Substitution analysis of a minibinder against a Veillonellaceae Tat pathway signal sequence domain protein

The target is a Tat pathway signal sequence domain protein from Veillonellaceae.

Target sequence: MKKLLTALGAAAVIATMTMPVSAEKLWKYSETVTIDLAEARYKPTTDGHDILEFVAVEQLPDGTCTYTYVYDRTAGTIQVKEMEKTTKKLHYKSNFSATSVNSTNPVIRERAQMAEAVYQRKVHKK

Starting binder sequence: QKFVDLSEYEILSRDPNYVLGKKDGLYYLIALDPNISMKKEFDTSEDLMAYMFSSKAPKFIEKVLEEN

The two are predicted to dock like this:
Amino acid sequence: MKKLLTALGAAAVIATMTMPVSAEKLWKYSETVTIDLAEARYKPTTDGHDILEFVAVEQLPDGTCTYTYVYDRTAGTIQVKEMEKTTKKLHYKSNFSATSVNSTNPVIRERAQMAEAVYQRKVHKK
Amino acid sequence: QKFVDLSEYEILSRDPNYVLGKKDGLYYLIALDPNISMKKEFDTSEDLMAYMFSSKAPKFIEKVLEEN
Repeated sequence: MKKLLTALGAAAVIATMTMPVSAEKLWKYSETVTIDLAEARYKPTTDGHDILEFVAVEQLPDGTCTYTYVYDRTAGTIQVKEMEKTTKKLHYKSNFSATSVNSTNPVIRERAQMAEAVYQRKVHKK
Repeated sequence: QKFVDLSEYEILSRDPNYVLGKKDGLYYLIALDPNISMKKEFDTSEDLMAYMFSSKAPKFIEKVLEEN
């Protein structure tokens, strides 16, 4: 499998990347939160769970926070699998356990509402 | 400046500048590793998570670093 196959593969990748696909798929969810719909992945499990993994970037006054969410719509849970926060002075990561989308904590409920909105837009296109 | 004995906690997450821990049904942000000087307590994991999402958490961590 020679130079032509490698060149064709490289050309196909280059051609798909000449369009600003990520820019067309970036969803400004709020004044500070942008969601990368192009990188959102619907991952149903063999036991029938509807799972969506997606990335959101929050702008901070002096930095950014990038969240990797795992939304298990079937179990009714939301998880921040990774949070990466960068400020002028700090750069750190954290991870958290899954929590109920029906949490009494308003911050958790807002994140669950966002995850449902991403699911509808990415998976059901509504 | 107080020293926190990390062996008393179930470690939920670890970073060079802080630890997230659980002890006696309560949740903690513990600044610094390994010489812990300050901690913040939460009733639930969701309250800890919400704090960690907020702009207050990096300010708390920075304050401890500046004092050490």

All structures are computed, and every statement about binding is a prediction drawn from a modelled interface rather than a measurement.

The predicted interaction between the target and the A50K mutant suffers severely relative to the starting design. Ala50, in the binder's first helix, rests against target Val107, whereas the lysine mutant cannot be placed on the target with confidence. A long, charged side chain probably fits poorly where a methyl group meets a nonpolar surface. The starting design remains the template.

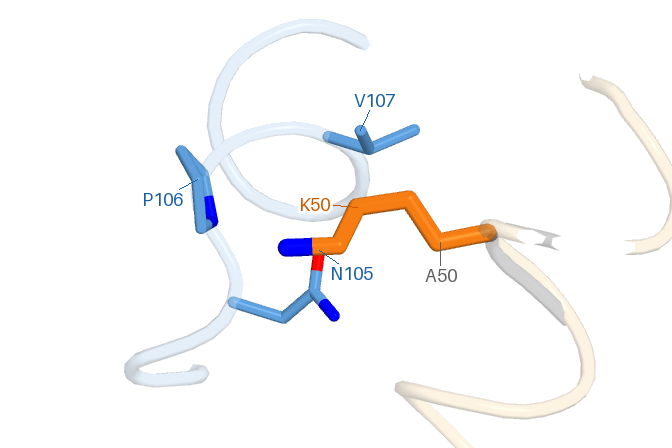
A50K is overlaid on the template pose, with the old side chain in gray, the new one in orange and target Asn105, Pro106 and Val107 in blue. These views use one predicted model apiece and draw its polar contacts as dashes; the description keeps to bonds found in a majority of the models.

After N17L, the binder is predicted to bind more tightly. Asn17, in a binder loop, only grazes target Leu90; leucine also brushes His91 and Tyr92, and binder Ser13 gains a hydrogen bond to target Asn95. A nonpolar side chain may suit the neighbouring leucine and aromatic rings, although such light contacts offer only a partial explanation. N17L is carried forward.

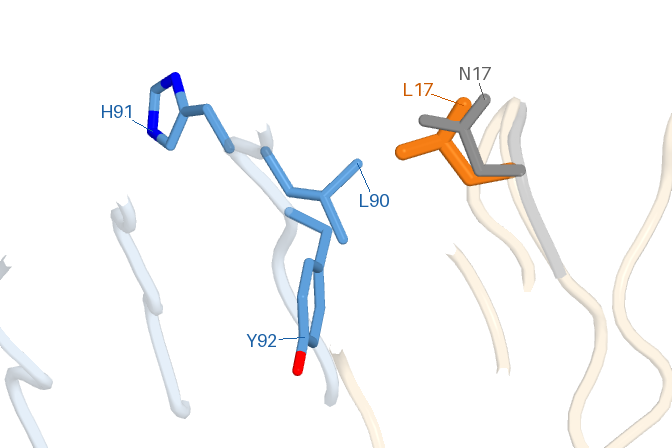
N17L is shown beside target Leu90, His91 and Tyr92.

If the binder takes on Y18E+M49Q, its engagement with the target is expected to be enhanced. In the binder's second strand, Glu18 keeps the tyrosine's contact with target Tyr92 and its hydrogen bond to Ser94, but loses one to the Lys93 backbone. In the first helix, Gln49 still meets target Phe96 and trades the methionine's contacts with Thr99 and Ile108 for a hydrogen bond to the Ser97 backbone. Binder Leu17 settles against target Leu90 and Tyr92, while binder Ser13 now touches target Asn95 without its earlier hydrogen bond. Neither substitution can be credited alone, and both enter the template.

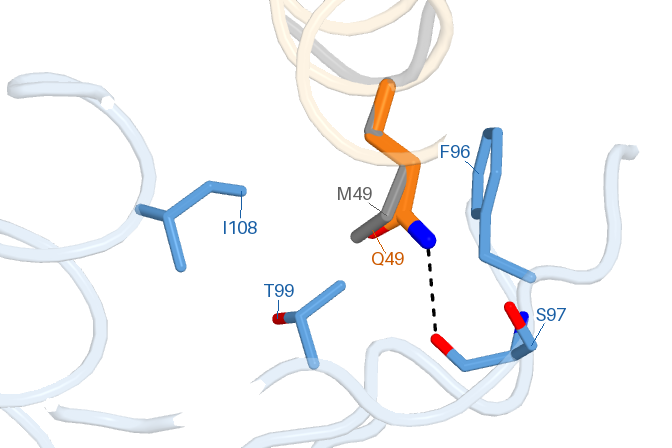
M49Q is shown with target Phe96, Ser97, Thr99 and Ile108.

With E46T, interaction with the target is predicted to be strongly disfavoured. Glu46, in the binder's first helix, lies across target Thr99, Asn105 and Ile108, and the threonine mutant has no reliable bound arrangement. Threonine may be too short to span these residues, and its branching near the backbone is generally unfavourable in a helix. The template keeps Glu46.

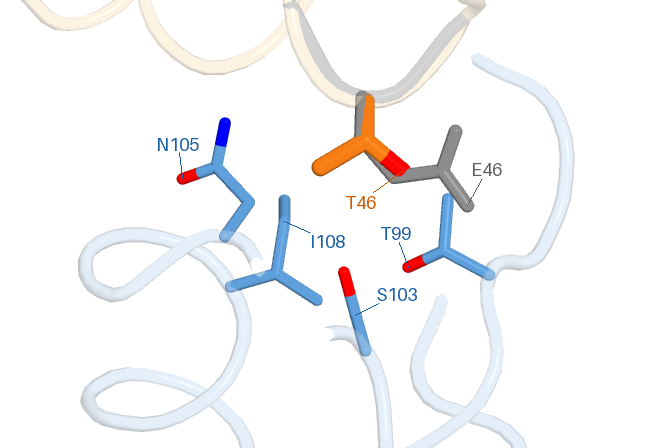
E46T is overlaid on the template pose near target Thr99, Ser103, Asn105 and Ile108.

The modelled interaction between the target and the Q49S mutant suffers greatly. Binder Gln49 reaches both target Phe96 and the backbone of Ser97, but with serine the binder's placement becomes uncertain. Serine can also donate a hydrogen bond, which suggests that polarity is insufficient without the length to deliver it. Gln49 is retained.

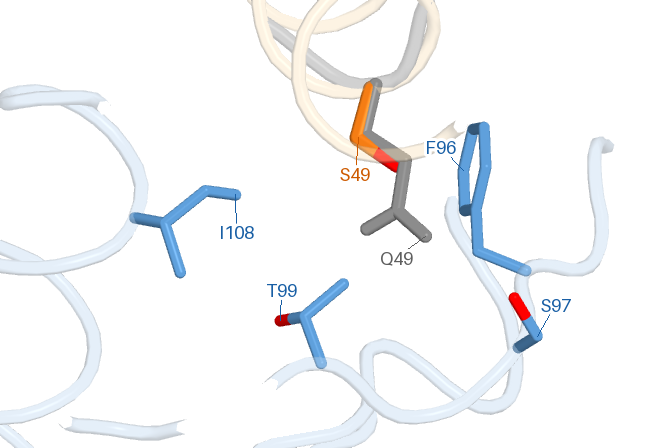
Q49S is overlaid on the template pose beside target Phe96, Ser97, Thr99 and Ile108.

After D15T, the binder is expected to bind much more loosely. Asp15, in its first strand, lies against target Tyr92 and hydrogen-bonds to the Lys93 backbone, whereas threonine merely skims Lys93. Binder Leu17 also loses contact with target Leu90, as does binder Met52 with target Met83. The carboxylate appears to secure this edge of the interface in a way the hydroxyl cannot, and the substitution is dropped.

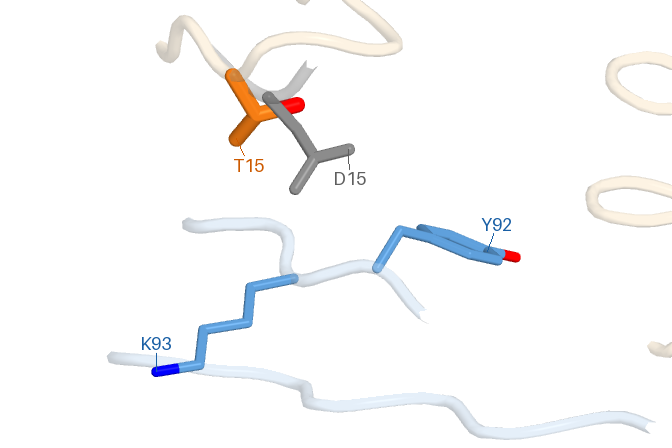
D15T is shown with target Tyr92 and Lys93.

If the binder takes on M52L, its predicted engagement is severely impaired. Met52, late in the first helix, contacts target Met83 and Phe96, and its backbone hydrogen-bonds to target Lys85. Leucine instead meets only target Tyr92, and binder Leu17 parts from target Leu90. Although both side chains are hydrophobic, branched leucine may be unable to follow the path of the slender, flexible methionine. The template is unchanged.

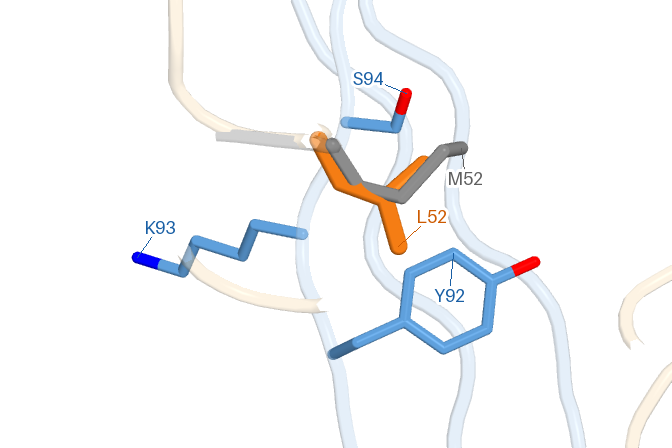
M52L is shown near target Tyr92, Lys93 and Ser94, with the template overlaid on the mutant's pose.

With S13H+E46R, the computed interaction is heavily disfavoured. In the template, Ser13 of the first strand hydrogen-bonds to the backbone of target Asn95, and Glu46 contacts target Thr99, Asn105 and Ile108. No dependable complex emerges for the mutant. Histidine may crowd a close backbone contact, while arginine adds length and reverses the charge, but their effects cannot be separated. Neither is kept.

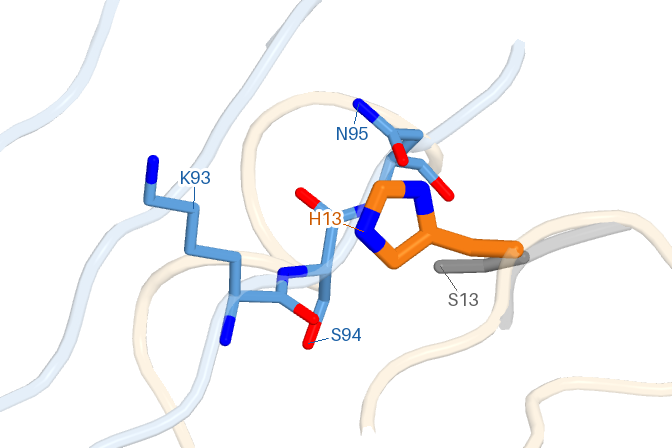
S13H is overlaid on the template pose next to target Lys93, Ser94 and Asn95.

The predicted interaction between the target and the Q49V mutant deteriorates sharply. The mutant lacks a well-defined position on the target, and valine probably cannot reproduce the reach of Gln49 to target Phe96 and Ser97. Together with the serine result, this suggests that a short side chain is unsuitable here whether polar or nonpolar. The template again keeps glutamine.

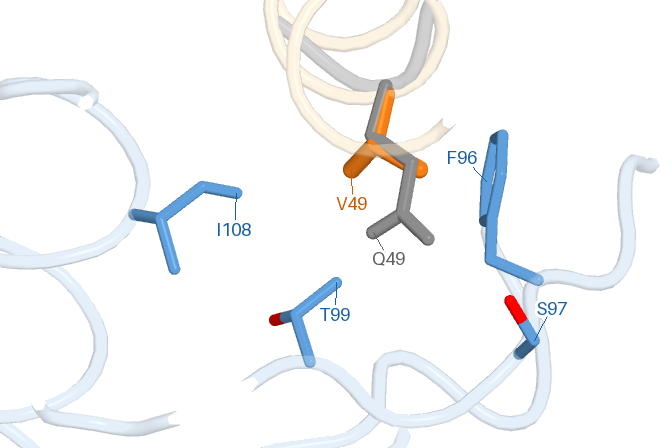
Q49V is overlaid on the template pose with target Phe96, Ser97, Thr99 and Ile108.

After A50S+E62I, the binder is predicted to bind far more loosely. In the template, Ala50 touches target Val107, and Glu62, in the second helix, lies against target Lys89 and Leu90. The mutant's binding mode is unresolved. Placing a hydroxyl against valine could be costly, as could removing a negative charge beside lysine, so either substitution or both may be responsible. The pair is set aside.

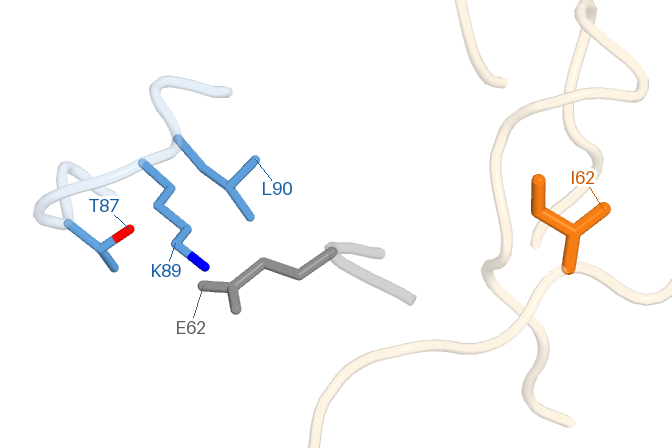
E62I is overlaid on the template pose near target Thr87, Lys89 and Leu90.

If the binder takes on D33A, its modelled engagement with the target is enhanced. Position 33, in the binder's third strand, makes no persistent target contact as either aspartate or alanine. Elsewhere, binder Glu62 gains a salt bridge with target Lys89 and gives up its contact with Leu90. The effect is presumably indirect, and the contacts do not reveal how it arises. D33A joins the template.

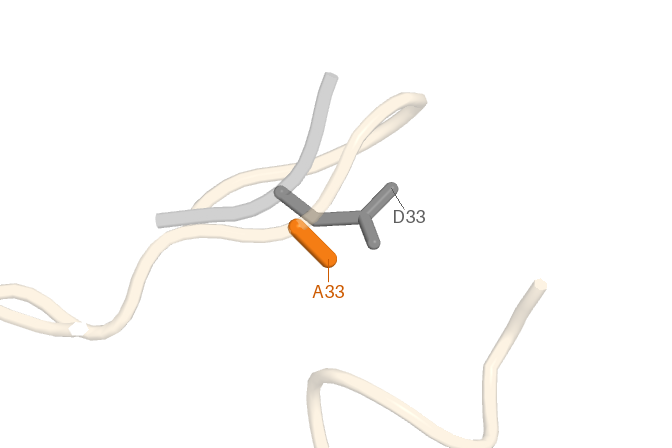
D33A is shown with no target residue close enough to be drawn.

With F53E+P58Q, interaction with the target is expected to be strongly disfavoured. Phe53, ending the binder's first helix, nestles among target Tyr67, Val80, Met83, Phe96 and Arg111, while Pro58 in the second helix rests on target Lys85 and Tyr92. The mutant yields no trustworthy complex. Burying a carboxylate in a largely hydrophobic pocket is a plausible cause, although losing the rigid proline may also contribute. Neither substitution is adopted.

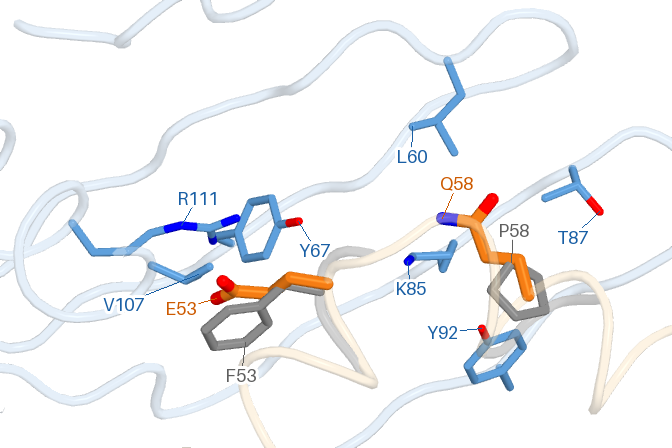
F53E+P58Q is overlaid on the template pose among target residues including Tyr67, Lys85, Tyr92 and Arg111.

The computed interaction between the target and the I61W+E62Q mutant suffers badly. In the binder's second helix, Trp61 keeps the isoleucine's contacts with target Leu90 and Tyr92 and adds a hydrogen bond to Tyr92, but Gln62 loses the salt bridge and all steady contact with target Lys89. Binder Phe53 and Leu65 gain contacts with target Val107 and Lys89, respectively. However, the backbones of binder Met52 and Phe53 lose their hydrogen bonds to target Lys85, and binder Glu46 leaves target Asn105. The bulky indole may displace the binder, the lost charge may loosen it, or both. The template stands.

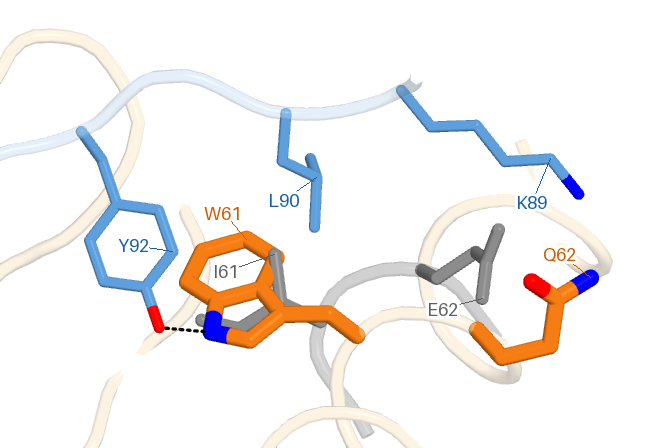
I61W+E62Q is shown with target Lys89, Leu90 and Tyr92.

After Q49S+A50I, the binder is expected to bind much more weakly. The template's Gln49 engages target Phe96 and Ser97, and its Ala50 meets target Val107, whereas the mutant cannot be positioned reliably. Isoleucine may be too bulky, but Q49S alone already carries a large predicted penalty, so little can be concluded about A50I. Both are discarded.

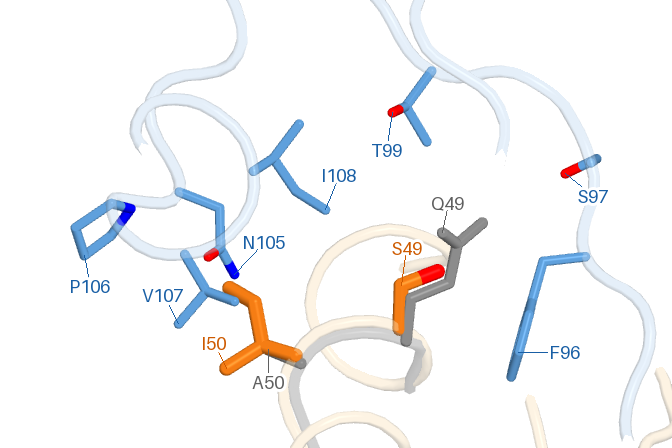
Q49S+A50I is overlaid on the template pose near target residues including Phe96, Ser97, Val107 and Ile108.

If the binder takes on E18Q, its predicted engagement is essentially preserved. Like glutamate, Gln18 lies against target Tyr92 and hydrogen-bonds to Ser94, and it adds a hydrogen bond to the Lys93 backbone. The negative charge therefore seems dispensable, and the extra bond brings no evident gain. The template retains Glu18.

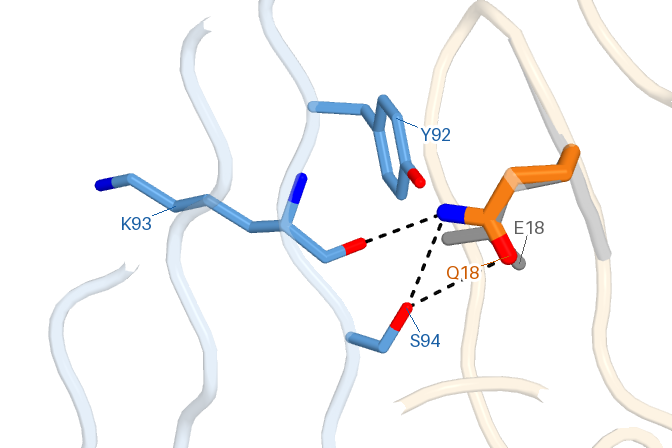
E18Q is shown beside target Tyr92, Lys93 and Ser94.

With L12P+A57L, the modelled interaction is greatly disfavoured. Leu12, in the binder's first strand, only brushes target Asn95, and Ala57, in its second helix, scarcely reaches target Tyr92. These marginal contacts do not explain why the mutant has no convincing bound orientation. Proline might distort the strand carrying Ser13 and Asp15, or leucine might crowd the interface. The pair is not carried forward.

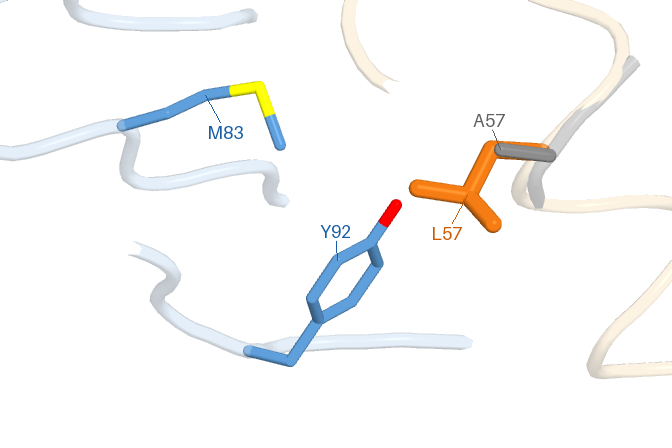
A57L is shown with target Met83 and Tyr92.

The best design of the series carries N17L+Y18E+D33A+M49Q and is predicted to bind far better than the starting design, with a confidently modelled interface.

Final binder sequence: QKFVDLSEYEILSRDPLEVLGKKDGLYYLIALAPNISMKKEFDTSEDLQAYMFSSKAPKFIEKVLEEN

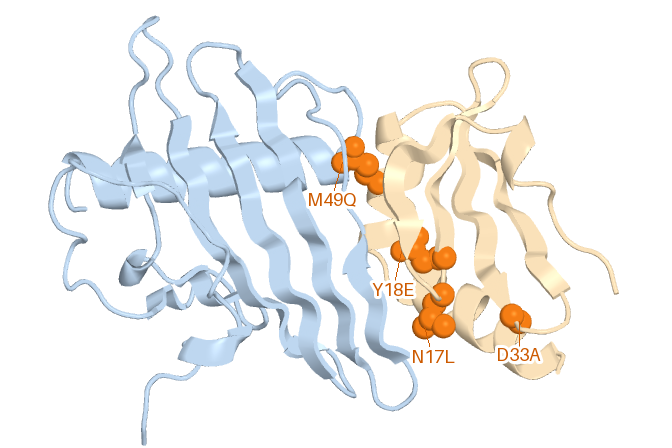
The final complex is shown with the target in pale blue, the binder in pale orange and the side chains that differ from the start as orange spheres.

The predictions favour a binder whose first helix presents an aromatic Phe53 to the pocket formed by target Tyr67, Val80, Met83, Phe96 and Arg111, with a flexible Met52 alongside and the backbone of binder residues 52 to 54 hydrogen-bonded to target Lys85. The same helix appears to need a long, unbranched residue such as glutamine at position 49, a small alanine at 50 facing target Val107, and a glutamate at 46 spanning target Thr99, Asn105 and Ile108.

Along target residues 90 to 95, the models favour backbone hydrogen bonds made by binder Ser13 and Asp15, a nonpolar Leu17, and either glutamate or glutamine at position 18. In the second helix, the preferred design sets nonpolar Pro58 and Ile61 against target Tyr92 and pairs acidic Glu62 and Glu66 with target Lys89. Away from the interface, alanine is preferred to aspartate at binder position 33. The predictions argue against short side chains at 49, threonine at 15 or 46, lysine at 50 and leucine at 52. Less certainly, because they occur only in double mutants, they also discourage a charge at 53, proline at 12, added bulk at 13, 57 or 61, and loss of the acid at 62.